Side-chain replacements in a minibinder against an acyl carrier protein

The target was an acyl carrier protein from Eubacteriales, a member of the family that carries growing acyl chains during biosynthesis. Its site was a largely helical surface, with a hydrophobic patch bordered by acidic residues.

Target sequence: MNDKLLEILDGTIGKQLTVNIAKIGEKDNLFDYGLDSIGFINVVIELEKQYDIFIDEDDLDLDTFNNIEHIRKYVQQKVDEKEL

Starting binder, 94 residues: SDEELEALAERIVDEKLAEAKAEGRDVFAAMNELFLSSEEIAENAVGGLSEEEKEKLEKALKKELLKRGLKAYRKHPEEFERVLREKEAALANN

This is the structural model for those sequences.
């Protein structure tokens, strides 16, 4: 699987999660698997660095940034916006 | 209403962080403790909330803490980096 997002998430929060990230479904809530606020902030920082994007704190909530699918969609949107 | 629950969450977070600051605790660690305790805090915040309202309050608390956490990181990135290194060291020992 060539998945830059999963590699970033695994390298950033994989050790604090209660299961291997490969076993977490893309729609599963990461906070149910041990993600906390420090881990979440670290994910945001790494996404900004690796994708060269800015993540607005007003976009942050549990319904938007709680699973891999939503994070993937948000990151893709921000990447697409900077390429315009 | 949802707006009242969001305002309540902001007030609770303000109060709890002020307490942590008065105790000399690190702001990122304090926010993380509140984040992990959000269900209990919402359960005990006020009487008369339905289960649905308690769930909304819990989500509002977590949202506020994540927002403030990122905002605090942008003001004091080196302090967050220190807290992150300490957490990673603790995880490596377990």
């Amino acid at each position: 699987m060539n998945d830059k997002l999963l590699e970033i998430l695994d390298g950033t929060i994989g050790k604090q999660l209660t299961v291997n990230i490969a076993k977490i479904g893309e729609k599963d809530n990461l906070f149910d698997y041990g993600l906390d606020s420090i881990g979440f902030i670290n994910v945001v920082i790494e996404l900004e660095k690796q994708y060269d994007i800015f993540i607005d704190e007003d976009d942050l909530d549990l319904d938007t940034f709680n699973n891999i699918e939503h994070i993937r969609k948000y990151v893709q949107q921000k990447v697409d916006e900077k390429e315009l | 209403s949802d707006e009242e629950l969001e305002a309540l969450a902001e007030r609770i977070v303000d109060e709890k962080l002020a307490e942590a600051k008065a105790e000399g605790r690190d702001v990122f660690a304090a926010m993380n403790e509140l984040f992990l305790s959000s269900e209990e805090i919402a359960e005990n915040a006020v009487g008369g909330l339905s289960e649905e309202e308690k769930e909304k309050l819990e989500k509002a608390l977590k949202k506020e803490l994540l927002k403030r956490g990122l905002k605090a990181y942008r003001k004091h990135p080196e302090e967050f980096e220190r807290v992150l290194r300490e957490k990673e060291a603790a995880l490596a020992n377990n």

All structures and binding outcomes were computational estimates, and none was measured.

At the start, binder Asn32 and Phe35 in helix 2 lay against target Asp36 and Ser37. Leu66, Leu70 and Tyr73 in binder helix 3, with Phe80 in helix 4, covered the patch around target Phe40, Ile41, Val44 and Ile45. Every replacement was made in the binder, and each mutant was built from and compared with the baseline, the best design so far.

The mutant Gly69→Arg + Tyr73→Trp + Leu91→Phe was predicted to bind much more weakly. In helix 3, Arg69 pressed on target Ile41, which glycine had only grazed, while Trp73 kept target Ile45 but lost Ile41. Phe91 still met target Gln16. Binder Asn32 lost its hydrogen bond to target Asp36, suggesting that the added bulk had shifted the binder.

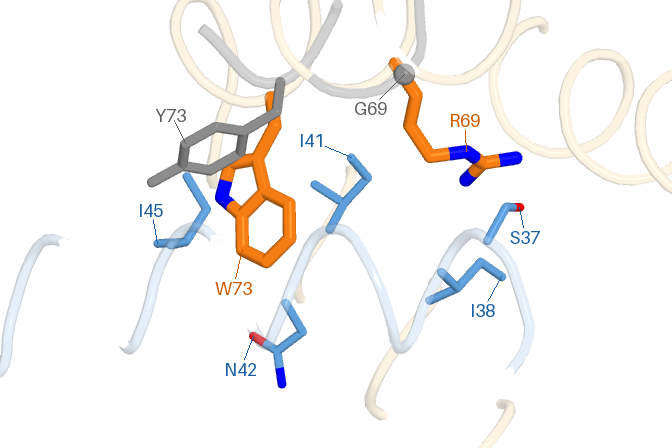
Tyr73→Trp and Gly69→Arg near target Ile41 and Ile45, with old side chains in gray, new ones in orange and target residues in blue. Throughout, dashed lines are the polar contacts of just the one model drawn; a bond that most other predictions lack is treated as absent in the text.

Arg74→Ile + Lys87→His + Leu91→Ile was computed to be favorable and became the baseline. Ile74 gave up arginine's salt bridge to target Glu48 and its contacts with Phe54 and Ile55. In helix 4, His87 hydrogen-bonded and packed against target Asp36, where lysine had formed a salt bridge, and Ile91 reached target Lys15 as well as Gln16. Binder Lys63 gained a salt bridge to target Asp63. Closer packing may have outweighed the lost charge pairs, which are often worth little when exposed to water.

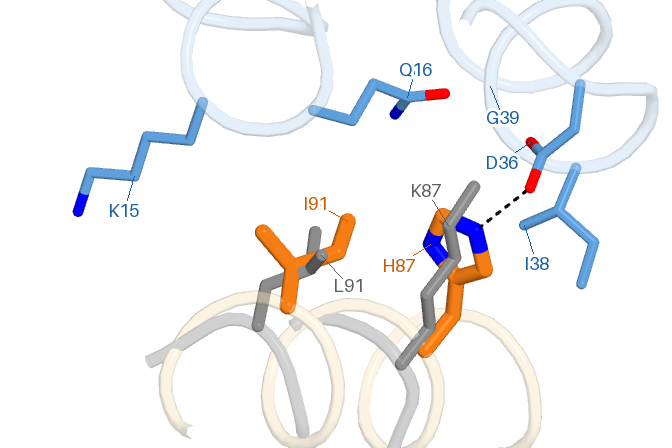
Lys87→His and Leu91→Ile near target Lys15, Gln16, Asp36 and Ile38.

With Phe28→Met + Tyr73→Thr + Leu84→Asp, predicted binding was far weaker. Met28 lacked phenylalanine's contact with target Ile41, and the short Thr73 no longer reached target Ile45. Asp84 hydrogen-bonded to target Asn42 where leucine had packed, but brought negative charge toward an acidic protein. Poorer coverage of the hydrophobic patch was a plausible cause.

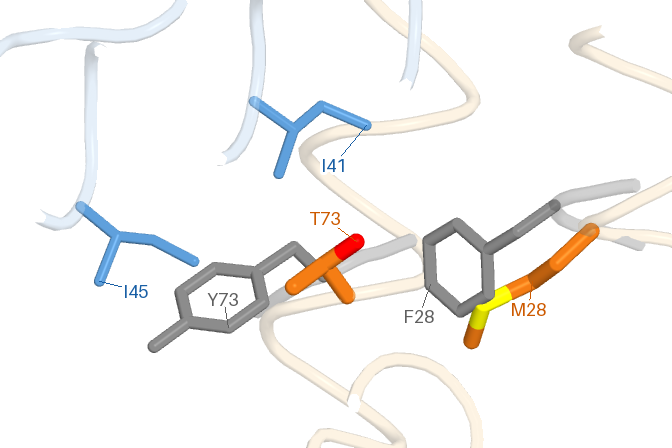
Tyr73→Thr and Phe28→Met near target Ile41 and Ile45.

Phe35→Ile + Leu36→Glu, both in helix 2, was computed to be strongly unfavorable. The Phe35 ring had spanned target Phe31, Asp36 and Ser37, whereas isoleucine reached only Ser37. Glu36 made no lasting contact and may have been repelled by target Asp36, which also lost its hydrogen bond to binder Asn32.

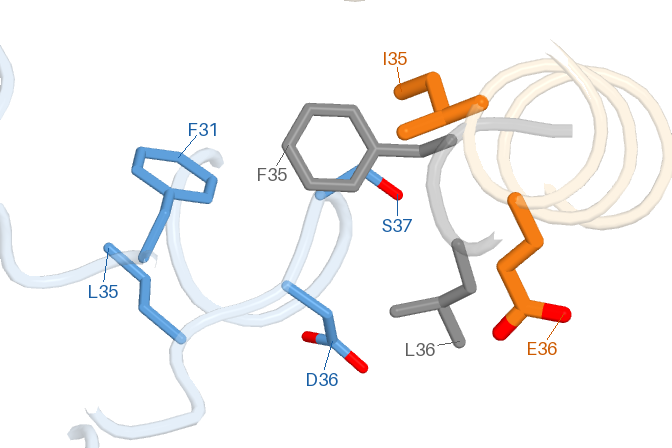
Phe35→Ile and Leu36→Glu near target Phe31, Asp36 and Ser37.

The combination Phe28→Ser + Asn32→Arg + Leu84→Met was predicted to bind far more weakly. No reliable complex was obtained, so its contacts could not be read. The original side chains had packed on target Ile41 and Asn42 and hydrogen-bonded to target Asp36 and Ser37. Arginine was perhaps too long to reproduce the close polar fit of Asn32.

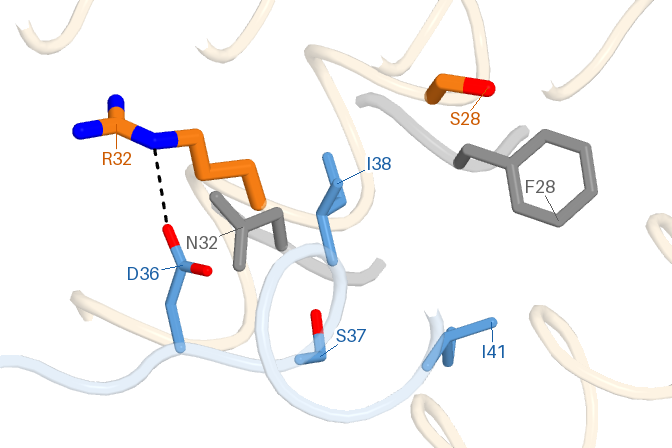
Asn32→Arg and Phe28→Ser near target Asp36, Ser37, Ile38 and Ile41.

For Leu66→Met + Leu84→Phe, the computed effect was strongly unfavorable. Met66 kept target Ser37 and Phe40 but exchanged Phe31 for Leu62, and binder Leu70 came off target Phe40. Phe84 added target Ile38 to its contact with Asn42. Either replacement could have disturbed the seating of helix 3 on the target's aromatic residues.

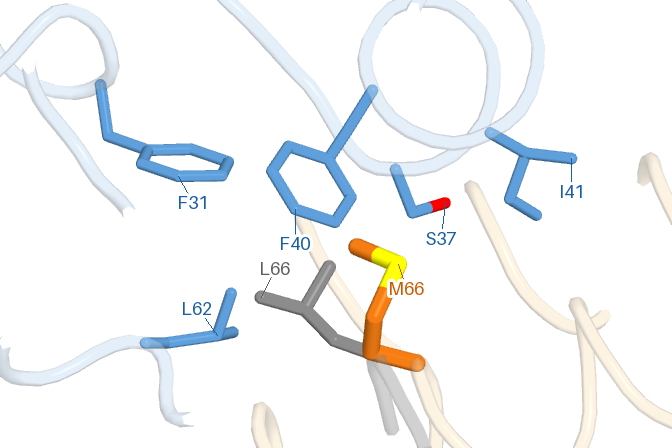
Leu66→Met near target Phe31, Ser37, Phe40 and Leu62.

Leu66→Ile + Leu70→Asn was predicted to bind much more weakly. Ile66, like methionine, traded target Phe31 for Leu62. Leu70 had rested on target Phe40, Ile41, Val44 and Glu57, but Asn70 met only Leu60. A short polar amide was probably a poor cover for this nonpolar surface.

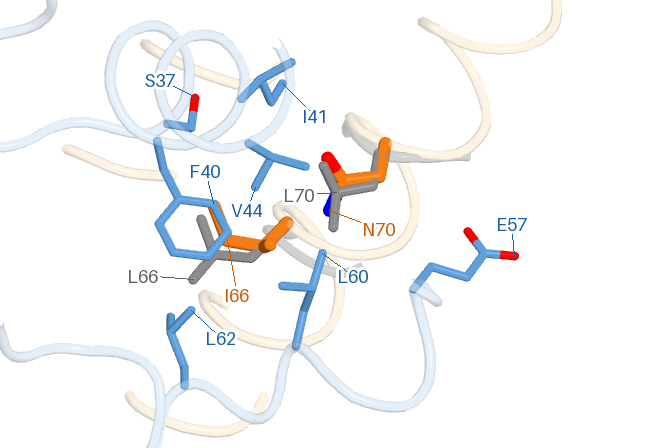
Leu70→Asn and Leu66→Ile near target Phe40, Ile41, Val44, Leu60 and Leu62.

The replacements Leu36→Met + Leu70→Gln + Val83→Ala were computed to be unfavorable. Gln70 retained target Val44 and met Leu60, but left Phe40, Ile41 and Glu57, again suggesting that an amide could not stand in for leucine. Met36 and Ala83 lost marginal contacts with target Asp36 and Ile38, respectively, and binder Lys63 lost its salt bridge.

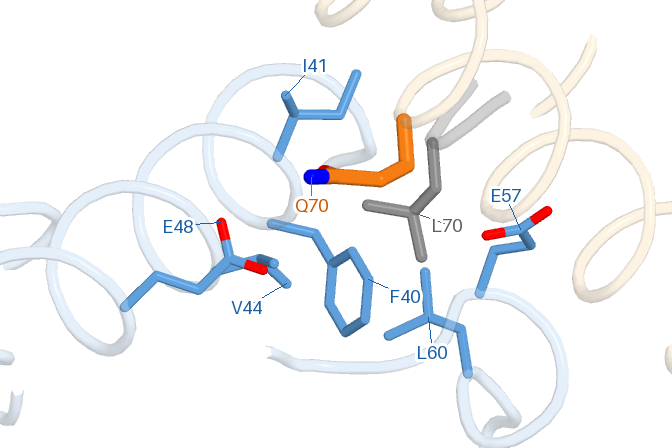
Leu70→Gln near target Phe40, Ile41, Val44 and Leu60.

Met31→Ile + Tyr73→Gln was predicted to bind more tightly and was carried forward as the baseline. Ile31, in helix 2, only brushed target Ser37, as methionine had. Gln73 packed on target Ile41 and Ile45 just as tyrosine had, whereas tryptophan and threonine had each missed one. An aromatic ring thus appeared unnecessary there, although the unchanged contacts did not explain the gain.

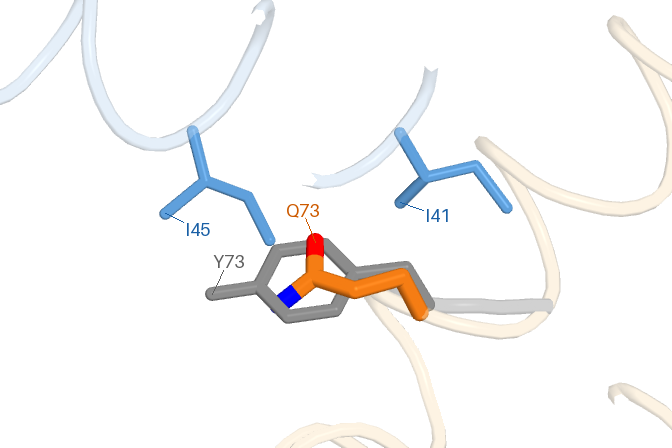
Tyr73→Gln near target Ile41 and Ile45.

The computed effect of Phe35→Tyr + Leu66→Phe + Leu70→Val was highly unfavorable. Tyr35 lost target Asp36, and the larger Phe66 left target Ser37 while extending to Leu60 and Leu62. The smaller Val70 withdrew from target Phe40, Ile41 and Val44. Hydrophobic character alone seemed insufficient without the matching size and shape.

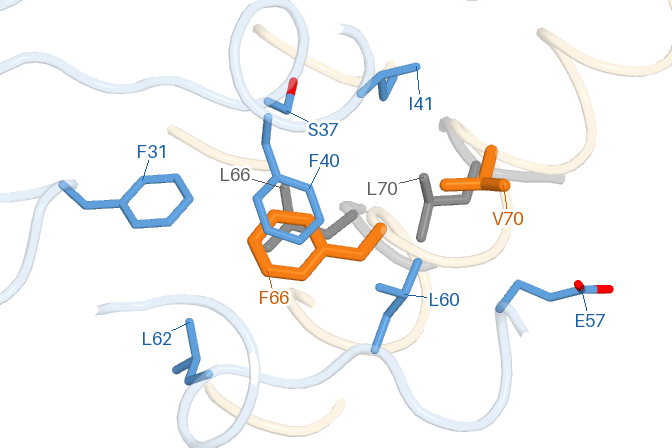
Leu66→Phe and Leu70→Val near target Phe31, Phe40, Ile41, Leu60 and Leu62.

Phe35→Ile + Lys63→Tyr gave a mutant predicted to bind far more weakly. Ile35 scarcely reached target Ser37 and left Phe31 and Asp36 uncovered. In helix 3, Tyr63 packed on target Leu60 and hydrogen-bonded to its backbone, replacing lysine's contact with Leu62 and salt bridge to Asp63. These new contacts apparently did not offset the missing ring and charge.

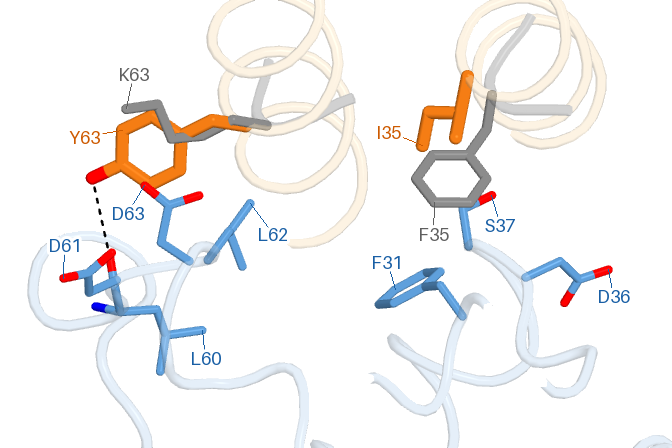
Lys63→Tyr and Phe35→Ile near target Phe31, Ser37, Leu60 and Asp63.

Much weaker binding was predicted for Phe28→Leu + Phe35→Lys + Leu66→Ala. The model found no dependable placement on the target. Phe28 had been peripheral in this baseline, but Phe35 and Leu66 had both packed on target Phe31 and Ser37, so a charged chain and a methyl group may have left that area without a hydrophobic partner.

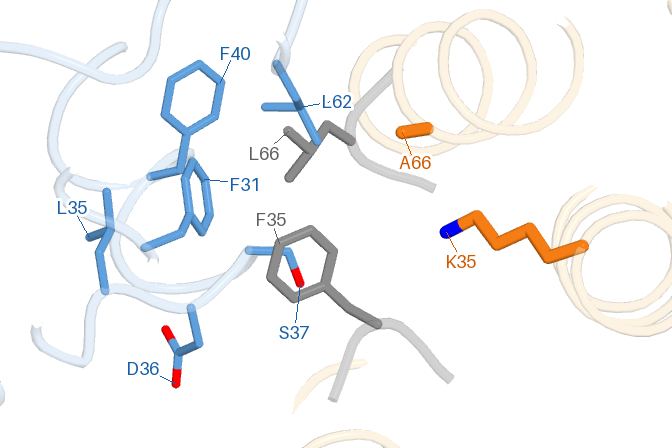
Leu66→Ala and Phe35→Lys near target Phe31, Ser37 and Phe40.

Glu4→Ala + Ser37→Ala + Glu88→Gln was computed to be favorable, and this mutant became the baseline. Binder positions 4 and 37, in helices 1 and 2, had no stable target contact before or after, and Gln88 only grazed target Asn42, as glutamate had. The contacts therefore offered no explanation. Less negative charge facing an acidic target, or alanine's preference for helices, might have contributed.

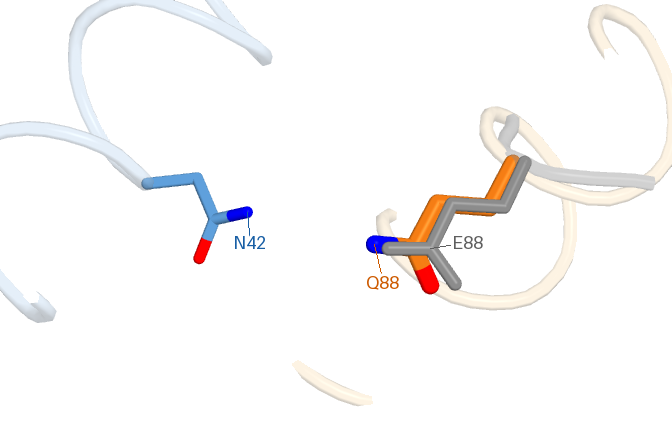
Glu88→Gln near target Asn42.

The mutant Phe35→Tyr + Lys63→Met + Ile91→Leu was predicted to bind more weakly. Tyr35 held only target Phe31, losing Asp36 and Ser37, and Leu91 lost target Lys15. Met63 packed on target Leu62 and Asp63 but could not form a salt bridge. Binder Lys59 paired with target Asp63 instead, seemingly without making up for the losses.

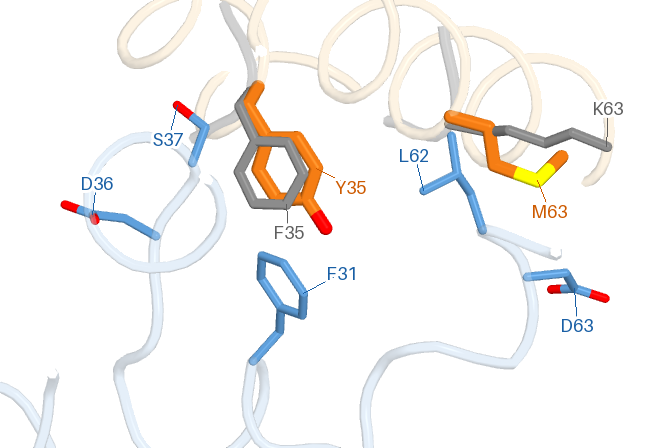
Phe35→Tyr and Lys63→Met near target Phe31, Asp36, Ser37 and Asp63.

In helix 3, Leu70→Arg + Lys71→Pro was computed to be markedly unfavorable. Arg70 kept target Val44 and gained a salt bridge to Glu48, but abandoned Phe40, Ile41 and Glu57. Pro71 lost lysine's salt bridge to target Asp58 and, lacking a backbone amide hydrogen, may have distorted the helix.

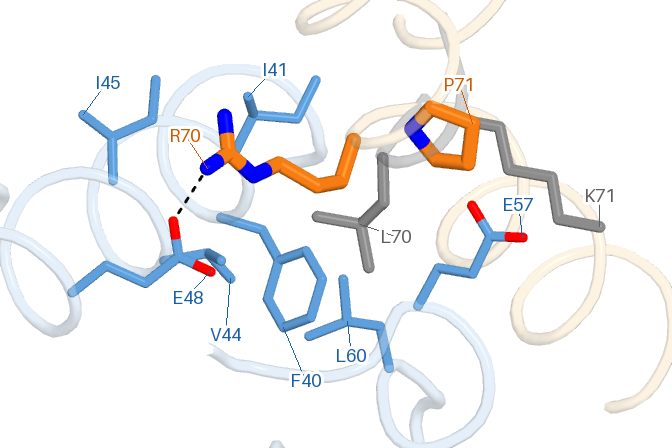
Leu70→Arg and Lys71→Pro near target Phe40, Val44, Glu48 and Glu57.

Asn32→Arg + Phe35→Asp + Phe80→Met was predicted to bind far more weakly. Arg32 made no persistent contact, forfeiting the hydrogen bonds to target Asp36 and Ser37, and Asp35 only skimmed target Ser37. Phe80 had covered target Ile38, Ile41, Asn42 and Ile45, whereas Met80 reached Ile41 alone. Helices 2 and 4 thus both appeared to lose their hold.

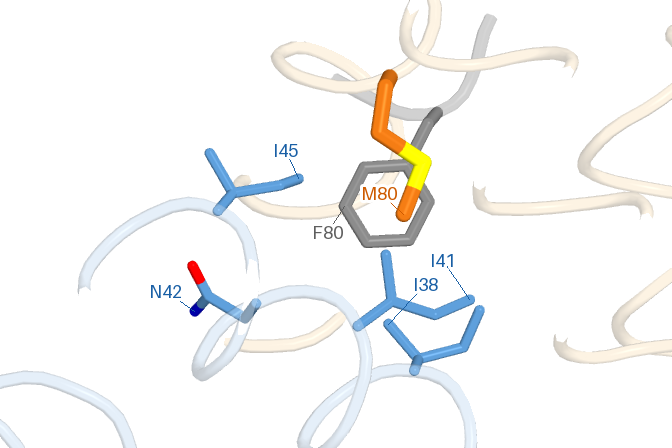
Phe80→Met near target Ile38, Ile41, Asn42 and Ile45.

For Leu36→Met + Leu66→Ile + Phe80→Val, the computed outcome was strongly unfavorable. The complex could not be modelled with confidence. Binder Leu36 had been marginal, so the likelier causes were the altered branching at position 66, opposite target Phe31 and Phe40, and a valine too small to replace the Phe80 ring.

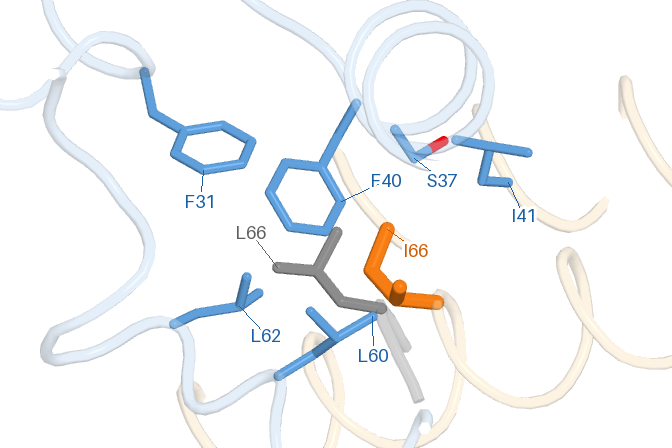
Leu66→Ile near target Phe31, Ser37 and Phe40.

The best design carried Glu4→Ala + Met31→Ile + Ser37→Ala + Tyr73→Gln + Arg74→Ile + Lys87→His + Glu88→Gln + Leu91→Ile. It was predicted to bind much more tightly than the starting design, with a confidently modelled interface.

Final binder sequence: SDEALEALAERIVDEKLAEAKAEGRDVFAAINELFLASEEIAENAVGGLSEEEKEKLEKALKKELLKRGLKAQIKHPEEFERVLREHQAAIANN

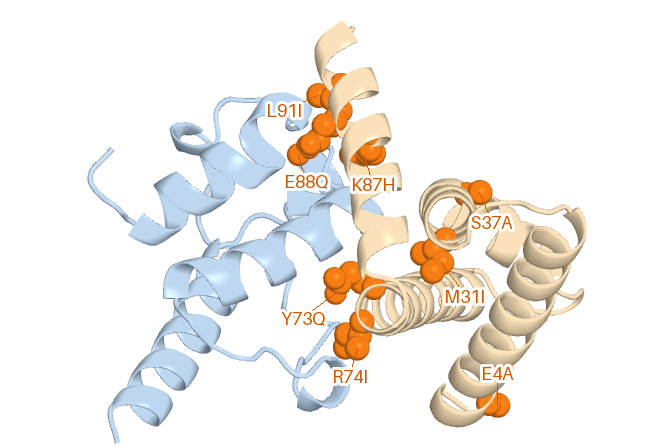
The final complex, with the target in pale blue, the binder in pale orange and side chains that differ from the start as orange spheres.

Because replacements always came in groups, the preferences of individual positions remained inferences. The predictions favored a closely fitted hydrophobic core on the binder: Phe35 and Leu66 against target Phe31 and Ser37, Leu70 over Phe40, Ile41 and Val44, and Phe80 across Ile38, Ile41, Asn42 and Ile45. They also favored a short hydrogen-bonding amide, Asn32, at target Asp36 and Ser37. Every mutant that altered one of these positions was predicted to bind more weakly, even when the new side chain was chemically similar.

Around this core, the predictions favored binder Gln73 reaching target Ile41 and Ile45, His87 at target Asp36, Ile91 against target Lys15 and Gln16, and Lys63 and Lys71 facing target Asp63 and Asp58. They weighed against polar, charged or resized side chains in the hydrophobic core, extra bulk at positions 69 and 73, added acidic residues near the site, and proline within helix 3.